Interviewer: The target is a colicin E3-like ribonuclease domain-containing protein from Pseudomonadota: MYKKDPEVQSHGHKQPPKFLPGFPDAKVVRGKTPYPGGKRKRWEMPDGKFLEWDYMHGEVEMYNKNGNHLGAFDPNKGEKVKNAKKDRNIKKYL

The starting nanobody, numbered sequentially along its chain, is: QVQLVESGGGLVQPGRSLRLSCAASGYDFSLDRRAWYRQAPGKQRELVASITFTGITKYADSVKGRFTISRDNGKNTVYLQMNSLKPEDTAVYYCNVGLKNYWGQGTQVTVSS

This is the structural model for those sequences.
Amino acid sequence: MYKKDPEVQSHGHKQPPKFLPGFPDAKVVRGKTPYPGGKRKRWEMPDGKFLEWDYMHGEVEMYNKNGNHLGAFDPNKGEKVKNAKKDRNIKKYL
Amino acid sequence: QVQLVESGGGLVQPGRSLRLSCAASGYDFSLDRRAWYRQAPGKQRELVASITFTGITKYADSVKGRFTISRDNGKNTVYLQMNSLKPEDTAVYYCNVGLKNYWGQGTQVTVSS
């Protein structure tokens, strides 16, 4: 993973936590979605929804069981911070 | 069209209870944070309670132990149980869905002898 340019005003790529306080029933499952560091860390919720770690923002992206995007969520508060994007999905990586 | 409708306000004596409801229509808010705010005349609107879709709650210090927020996603409704009401709880109570910043019309709660 490359070090960011020193003039970039970001905190760099954020590493996923071991567990998600905002999603206490989520279980870690095998990651399948590619990203530059391998496969995105993924959790599955009891109702079949998936959470994937956003290494840029330190959020979890939620998808329904069919792979359609439901929004981005704060991992600690369990609160939606970005709305669903209709064109985003993980259907190829279920 | 999205609509949030509060109900359950009224005039009550100190020490009594009220239960507020906020029914939402026009959109499924089952994954959204739901919240109650209140505003007394001449004061800023303040958060009273919030609840995430996973059931994590937050309360203003002034209401902890007296108020309980809950949700029923099957009815797209959020509730505020207000026990041991005090005159300082007098305000218009508004329900809110945070990210899209939708607000209801408000329901008046008046606690007075």

Designer: All structures and outcomes here are computed predictions, not measurements.

Interviewer: In the binder's CDR2, Thr52 rests against target Gly78, and Ile56 against target Gly22. Does T52D+I56D enhance binding?

Designer: No, predicted binding drops sharply, and no reliable pose emerges. Glycines offer no side chain for aspartate to pair with, so the new charges may go uncompensated.

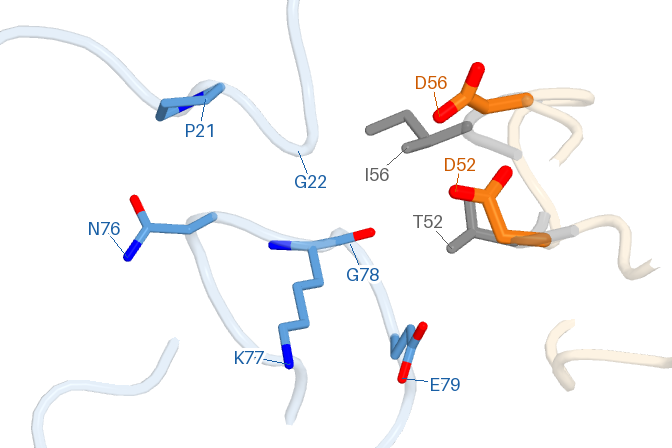
T52D+I56D near target Gly22 and Gly78, with old side chains gray, new ones orange and target residues blue. In every panel, a dashed line is a polar contact in that particular model; the description keeps to bonds found in a majority of the models.

Interviewer: Binder Arg33, in CDR1, forms a salt bridge with target Glu79, and Thr52 meets target Gly78. Should I worry about R33G+T52P?

Designer: Yes, binding is predicted to worsen, with the placement uncertain. Glycine gives up the charge pair and proline may distort the loop; either could be responsible.

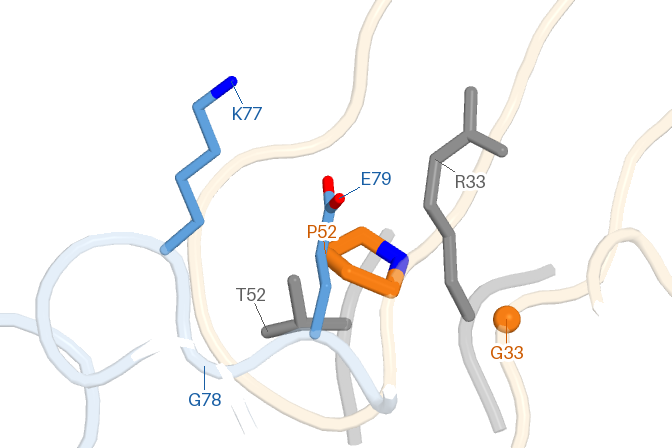
R33G+T52P beside target Lys77, Gly78 and Glu79.

Interviewer: Binder Leu99, in CDR3, lies along the target loop from Lys80 to Asn83. Should the L99S mutant bind worse than the starting design?

Designer: Yes, it is predicted to, and it has no dependable pose. Small, polar serine probably cannot cover the loop as leucine does.

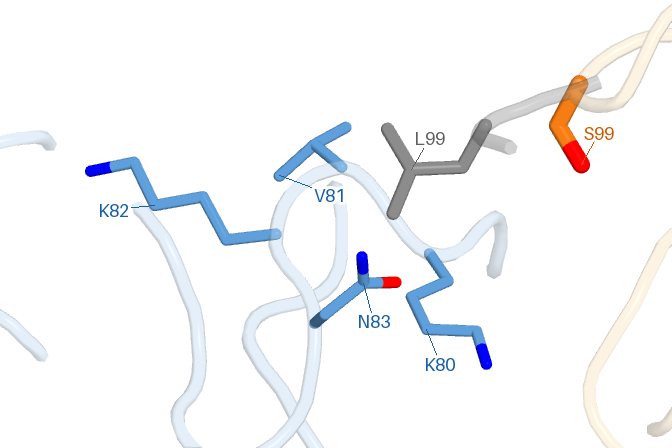
L99S beside target Lys80, Val81, Lys82 and Asn83.

Interviewer: Binder Leu31 sits on target Met62, Leu70 and Phe73. Binder Thr54 touches target Phe23 and hydrogen-bonds to the Gly22 backbone. Is L31R+T54I a help, a hindrance or neither?

Designer: A large predicted hindrance, leaving the pose unresolved. Arginine would bring charge onto a greasy patch of strands, and isoleucine lacks threonine's hydroxyl. Both could matter.

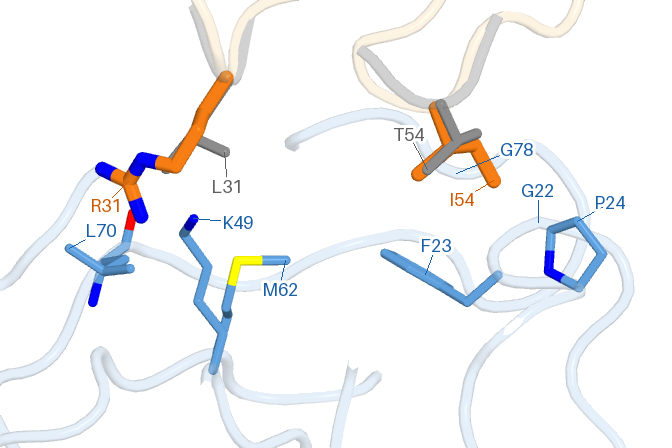
L31R+T54I overlaid on the earlier pose, near target Gly22, Phe23, Met62 and Leu70.

Interviewer: Binder Tyr27, in CDR1, only grazes target Lys80, while Leu99 follows target Lys80 through Asn83. Does Y27L+L99G improve binding?

Designer: No, it reduces predicted binding and gives no trustworthy pose. Losing the side chain at 99 fits the serine result, though Y27L may contribute.

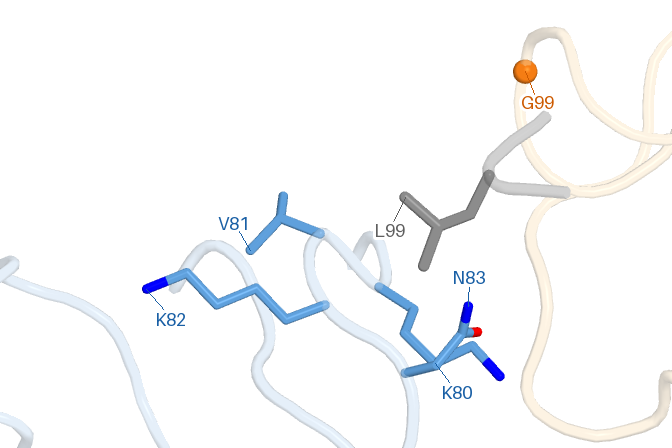
L99G overlaid on the earlier pose, along target Lys80 to Asn83.

Interviewer: T52H+L99V also alters the binder's contacts with target Gly78 and the Lys80 to Asn83 stretch. Might it wreck binding?

Designer: No, it is predicted to enhance it, and becomes the current lead. His52 hydrogen-bonds to the target's Gly78 backbone, while Val99 keeps hold of target Lys80, Val81 and Lys82, though not Asn83. The new bond plausibly helps, but neither swap appears alone, so they share the credit.

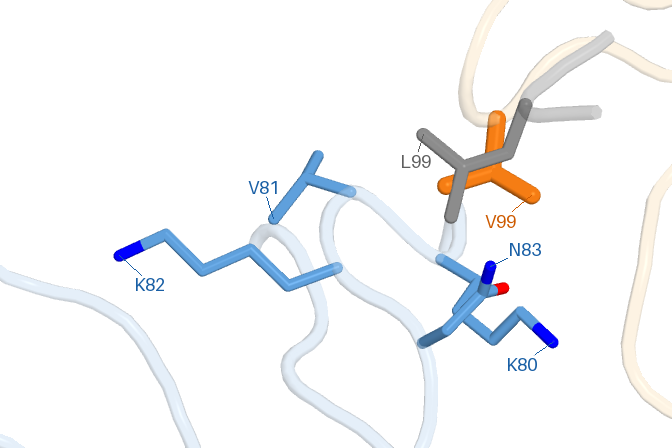
L99V beside the target loop from Lys80 to Asn83.

Interviewer: Binder Leu31 now contacts target Leu70 and Phe73, and Arg33 still pairs with target Glu79. Should L31I+R33M bind worse than the current lead?

Designer: Yes, far worse in the prediction, with no settled pose. Methionine cannot form the salt bridge, and isoleucine, branching nearer the backbone, may fit the hydrophobic patch differently.

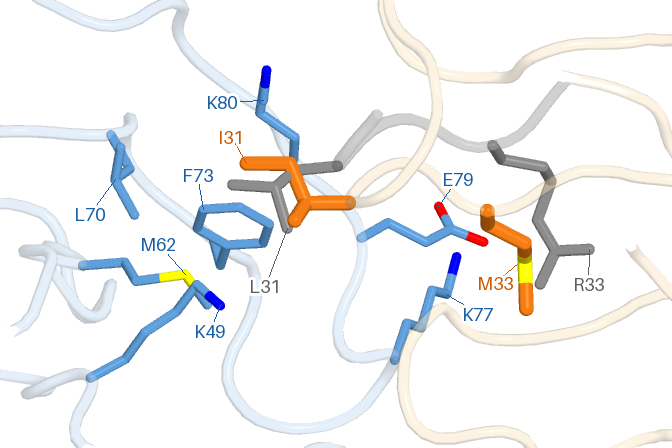
L31I+R33M near target Met62, Leu70, Phe73 and Glu79.

Interviewer: Binder Asp32, in CDR1, lies against target Lys80 and forms a salt bridge with it. What's your verdict on D32G?

Designer: A major hindrance to predicted binding, and the pose becomes unreliable. As a lone swap, it suggests that aspartate anchors the lysine, although glycine might also loosen the binder's loop.

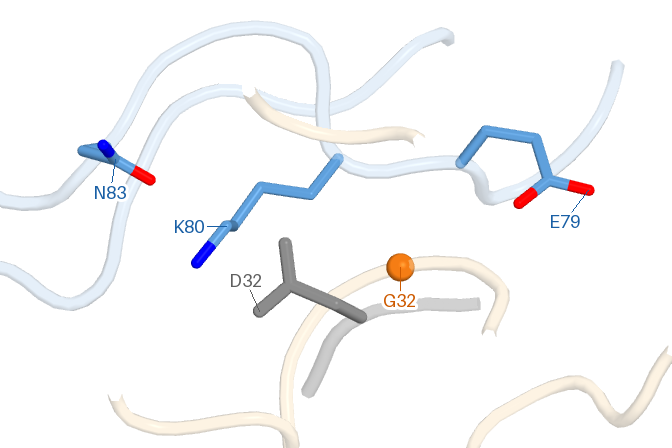
D32G overlaid on the earlier pose, near target Glu79, Lys80 and Asn83.

Interviewer: In the current lead, binder Tyr27 touches target Asn83 and hydrogen-bonds to the Ala84 backbone. Does Y27R enhance binding?

Designer: Yes, predicted binding improves greatly, and this mutant becomes the current lead. Arg27 gives up the Ala84 bond and hydrogen-bonds to target Asn83, which Val99 now touches too. Arginine's long, flexible side chain may reach the asparagine more comfortably, though that hardly explains so large a gain.

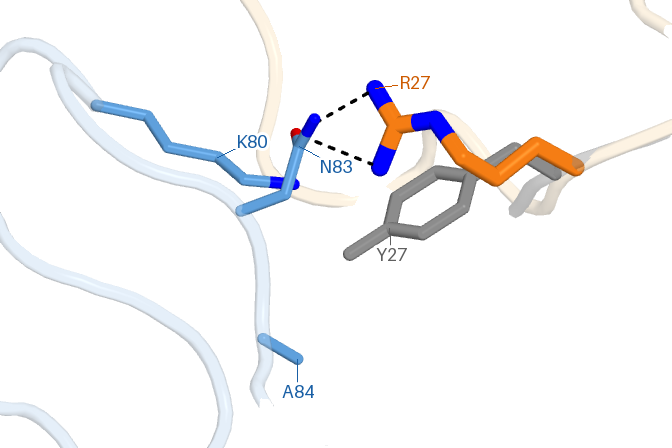
Y27R near target Lys80, Asn83 and Ala84.

Interviewer: Binder Asp32 pairs with target Lys80, and Phe53, in CDR2, nestles against target Phe23 and Phe73. Is D32L+F53I cause for worry?

Designer: Yes, binding is expected to fall steeply, and no convincing pose appears. The salt bridge and the aromatic ring go together, so I can't apportion the loss.

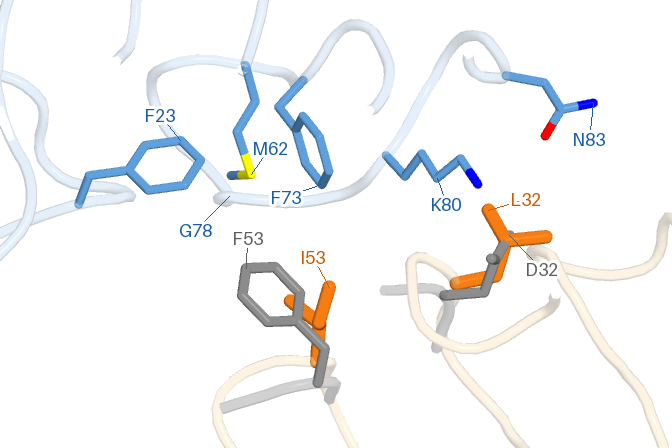
D32L+F53I overlaid on the earlier pose, near target Phe23, Phe73 and Lys80.

Interviewer: Binder Arg27 bonds to target Asn83, and Asp32 to target Lys80. Should R27G+D32Q bind worse than the current lead?

Designer: Yes, the prediction is much worse, without a credible pose. Glutamine is polar but cannot balance lysine's charge, and glycine has no side chain to reach the asparagine. Either could hurt.

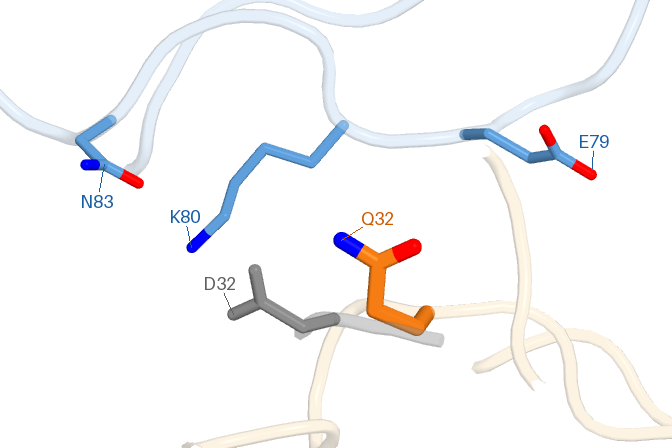
D32Q near target Glu79, Lys80 and Asn83.

Interviewer: What about R33K alone, where the binder's arginine pairs with target Glu79: help, hindrance or neither?

Designer: A severe hindrance, as modelled. Lys33 keeps both the packing and the salt bridge with target Glu79, while Val99 loses touch with target Asn83. Those contacts don't account for such a drop. Perhaps arginine's broad, flat tip holds a geometry that lysine cannot.

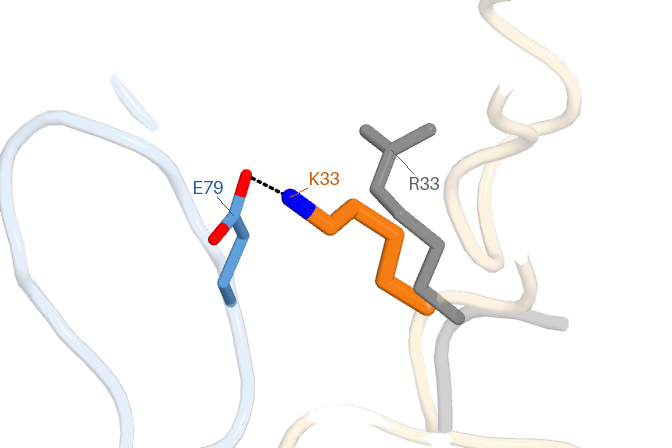
R33K beside target Glu79.

Interviewer: Binder Arg33 meets target Glu79, and Val99 spans target Lys80 through Asn83. Does R33K+V99N strengthen binding?

Designer: No, predicted binding is far weaker, and the placement is doubtful. R33K is already costly alone, so this says little about asparagine at 99.

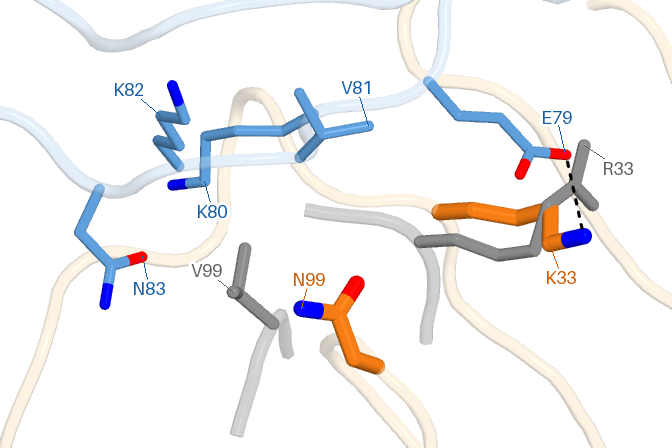
R33K+V99N along target Glu79 to Asn83.

Interviewer: Should I be concerned about R27G by itself, given the binder arginine's hydrogen bond to target Asn83?

Designer: Yes, binding is predicted to suffer badly. Gly27 makes no lasting contact, and Val99 slips off target Lys80, Val81 and Lys82. Binder Lys100 picks up a hydrogen bond to target Asn83 but comes close to the like-charged target Lys80. Arg27 therefore seems to help keep CDR3 seated.

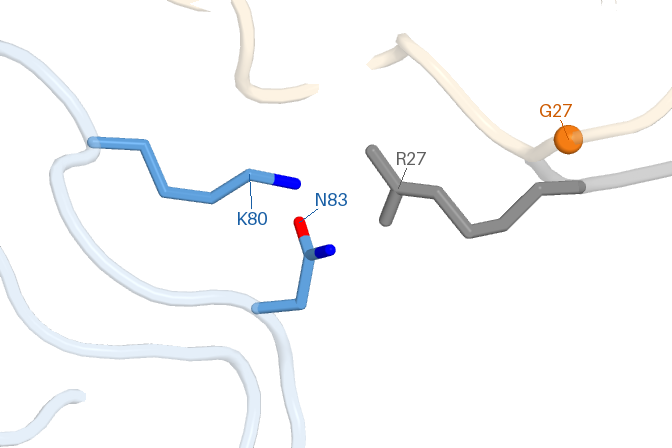
R27G near target Lys80 and Asn83.

Interviewer: Binder Phe53 contacts target Phe23 and Phe73, and Val99 lines target Lys80 to Asn83. Should F53E+V99I bind worse than the current lead?

Designer: Yes, far worse by prediction, with no firm pose. A charge between two aromatic rings is the likelier culprit, but V99I isn't cleared.

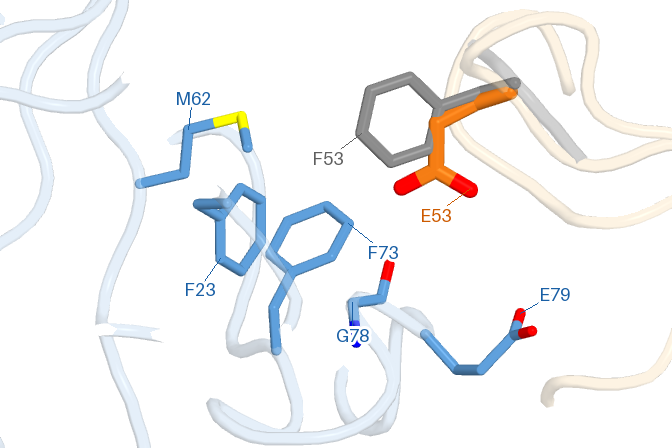
F53E overlaid on the earlier pose, near target Phe23, Met62 and Phe73.

Interviewer: Binder His52 touches target Gly78 and bonds to its backbone, while Val99 covers target Lys80 to Asn83. Your verdict on H52I+V99S?

Designer: A large hindrance to computed binding. Ile52 still touches target Gly78 but loses the hydrogen bond. Ser99 has no persistent contact, and Asp32 keeps its salt bridge to target Lys80 without packing against it. The binder seems to loosen along this loop, possibly through both swaps.

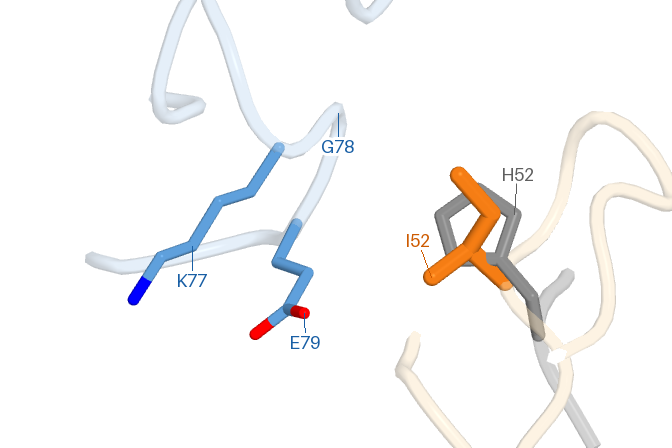
H52I beside target Lys77, Gly78 and Glu79.

Interviewer: Binder Asp32 and Val99 both touch target Lys80, the first through a salt bridge. Does D32L+V99I enhance binding?

Designer: No, predicted binding falls a long way, and the pose is uncertain. Every mutant lacking Asp32 fares badly, so I suspect the lost charge pair, though isoleucine's effect remains unknown.

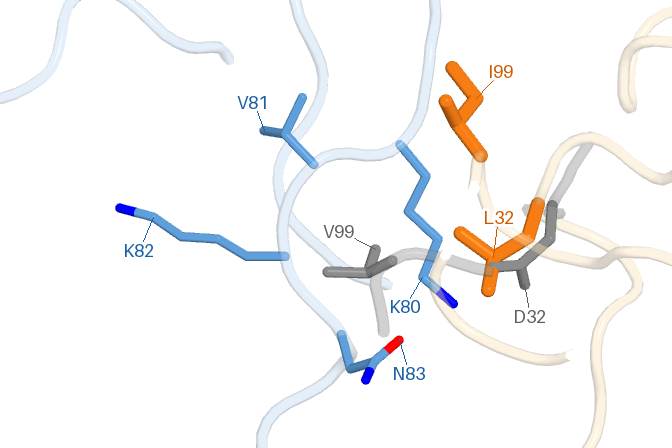
D32L+V99I overlaid on the earlier pose, along target Lys80 to Asn83.

Interviewer: Which design comes out best overall?

Designer: The one carrying Y27R+T52H+L99V. It is predicted to bind far better than the start, with moderate confidence in the interface. Its sequence is: QVQLVESGGGLVQPGRSLRLSCAASGRDFSLDRRAWYRQAPGKQRELVASIHFTGITKYADSVKGRFTISRDNGKNTVYLQMNSLKPEDTAVYYCNVGVKNYWGQGTQVTVSS

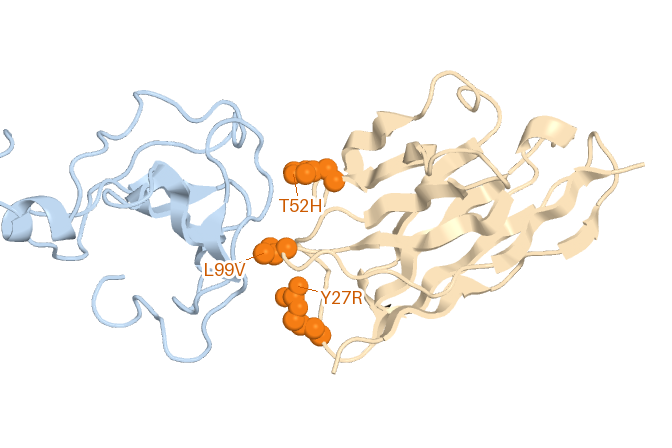
The final complex, with the target pale blue, the binder pale orange and the side chains changed by Y27R+T52H+L99V as orange spheres.

Interviewer: What does this target want from a binder?

Designer: The predictions favor a close polar fit along the target loop from Gly78 to Asn83. Binder Asp32 and Arg33 supply opposite charges for target Lys80 and Glu79, and Arg27 hydrogen-bonds to target Asn83. Each has support from a single swap. His52 bonds to the target's Gly78 backbone, and a hydrophobic side chain at 99, valine in the best design, covers the loop.

Alongside, the models favor binder Leu31 on target Met62, Leu70 and Phe73, and Phe53 against target Phe23 and Phe73, although those positions only change in combination with others.

The predictions argue against removing either salt bridge, replacing Arg33 even with lysine, or shrinking binder positions 27 or 99. More tentatively, they discourage placing charges on the target's hydrophobic patch or against its Gly22 and Gly78.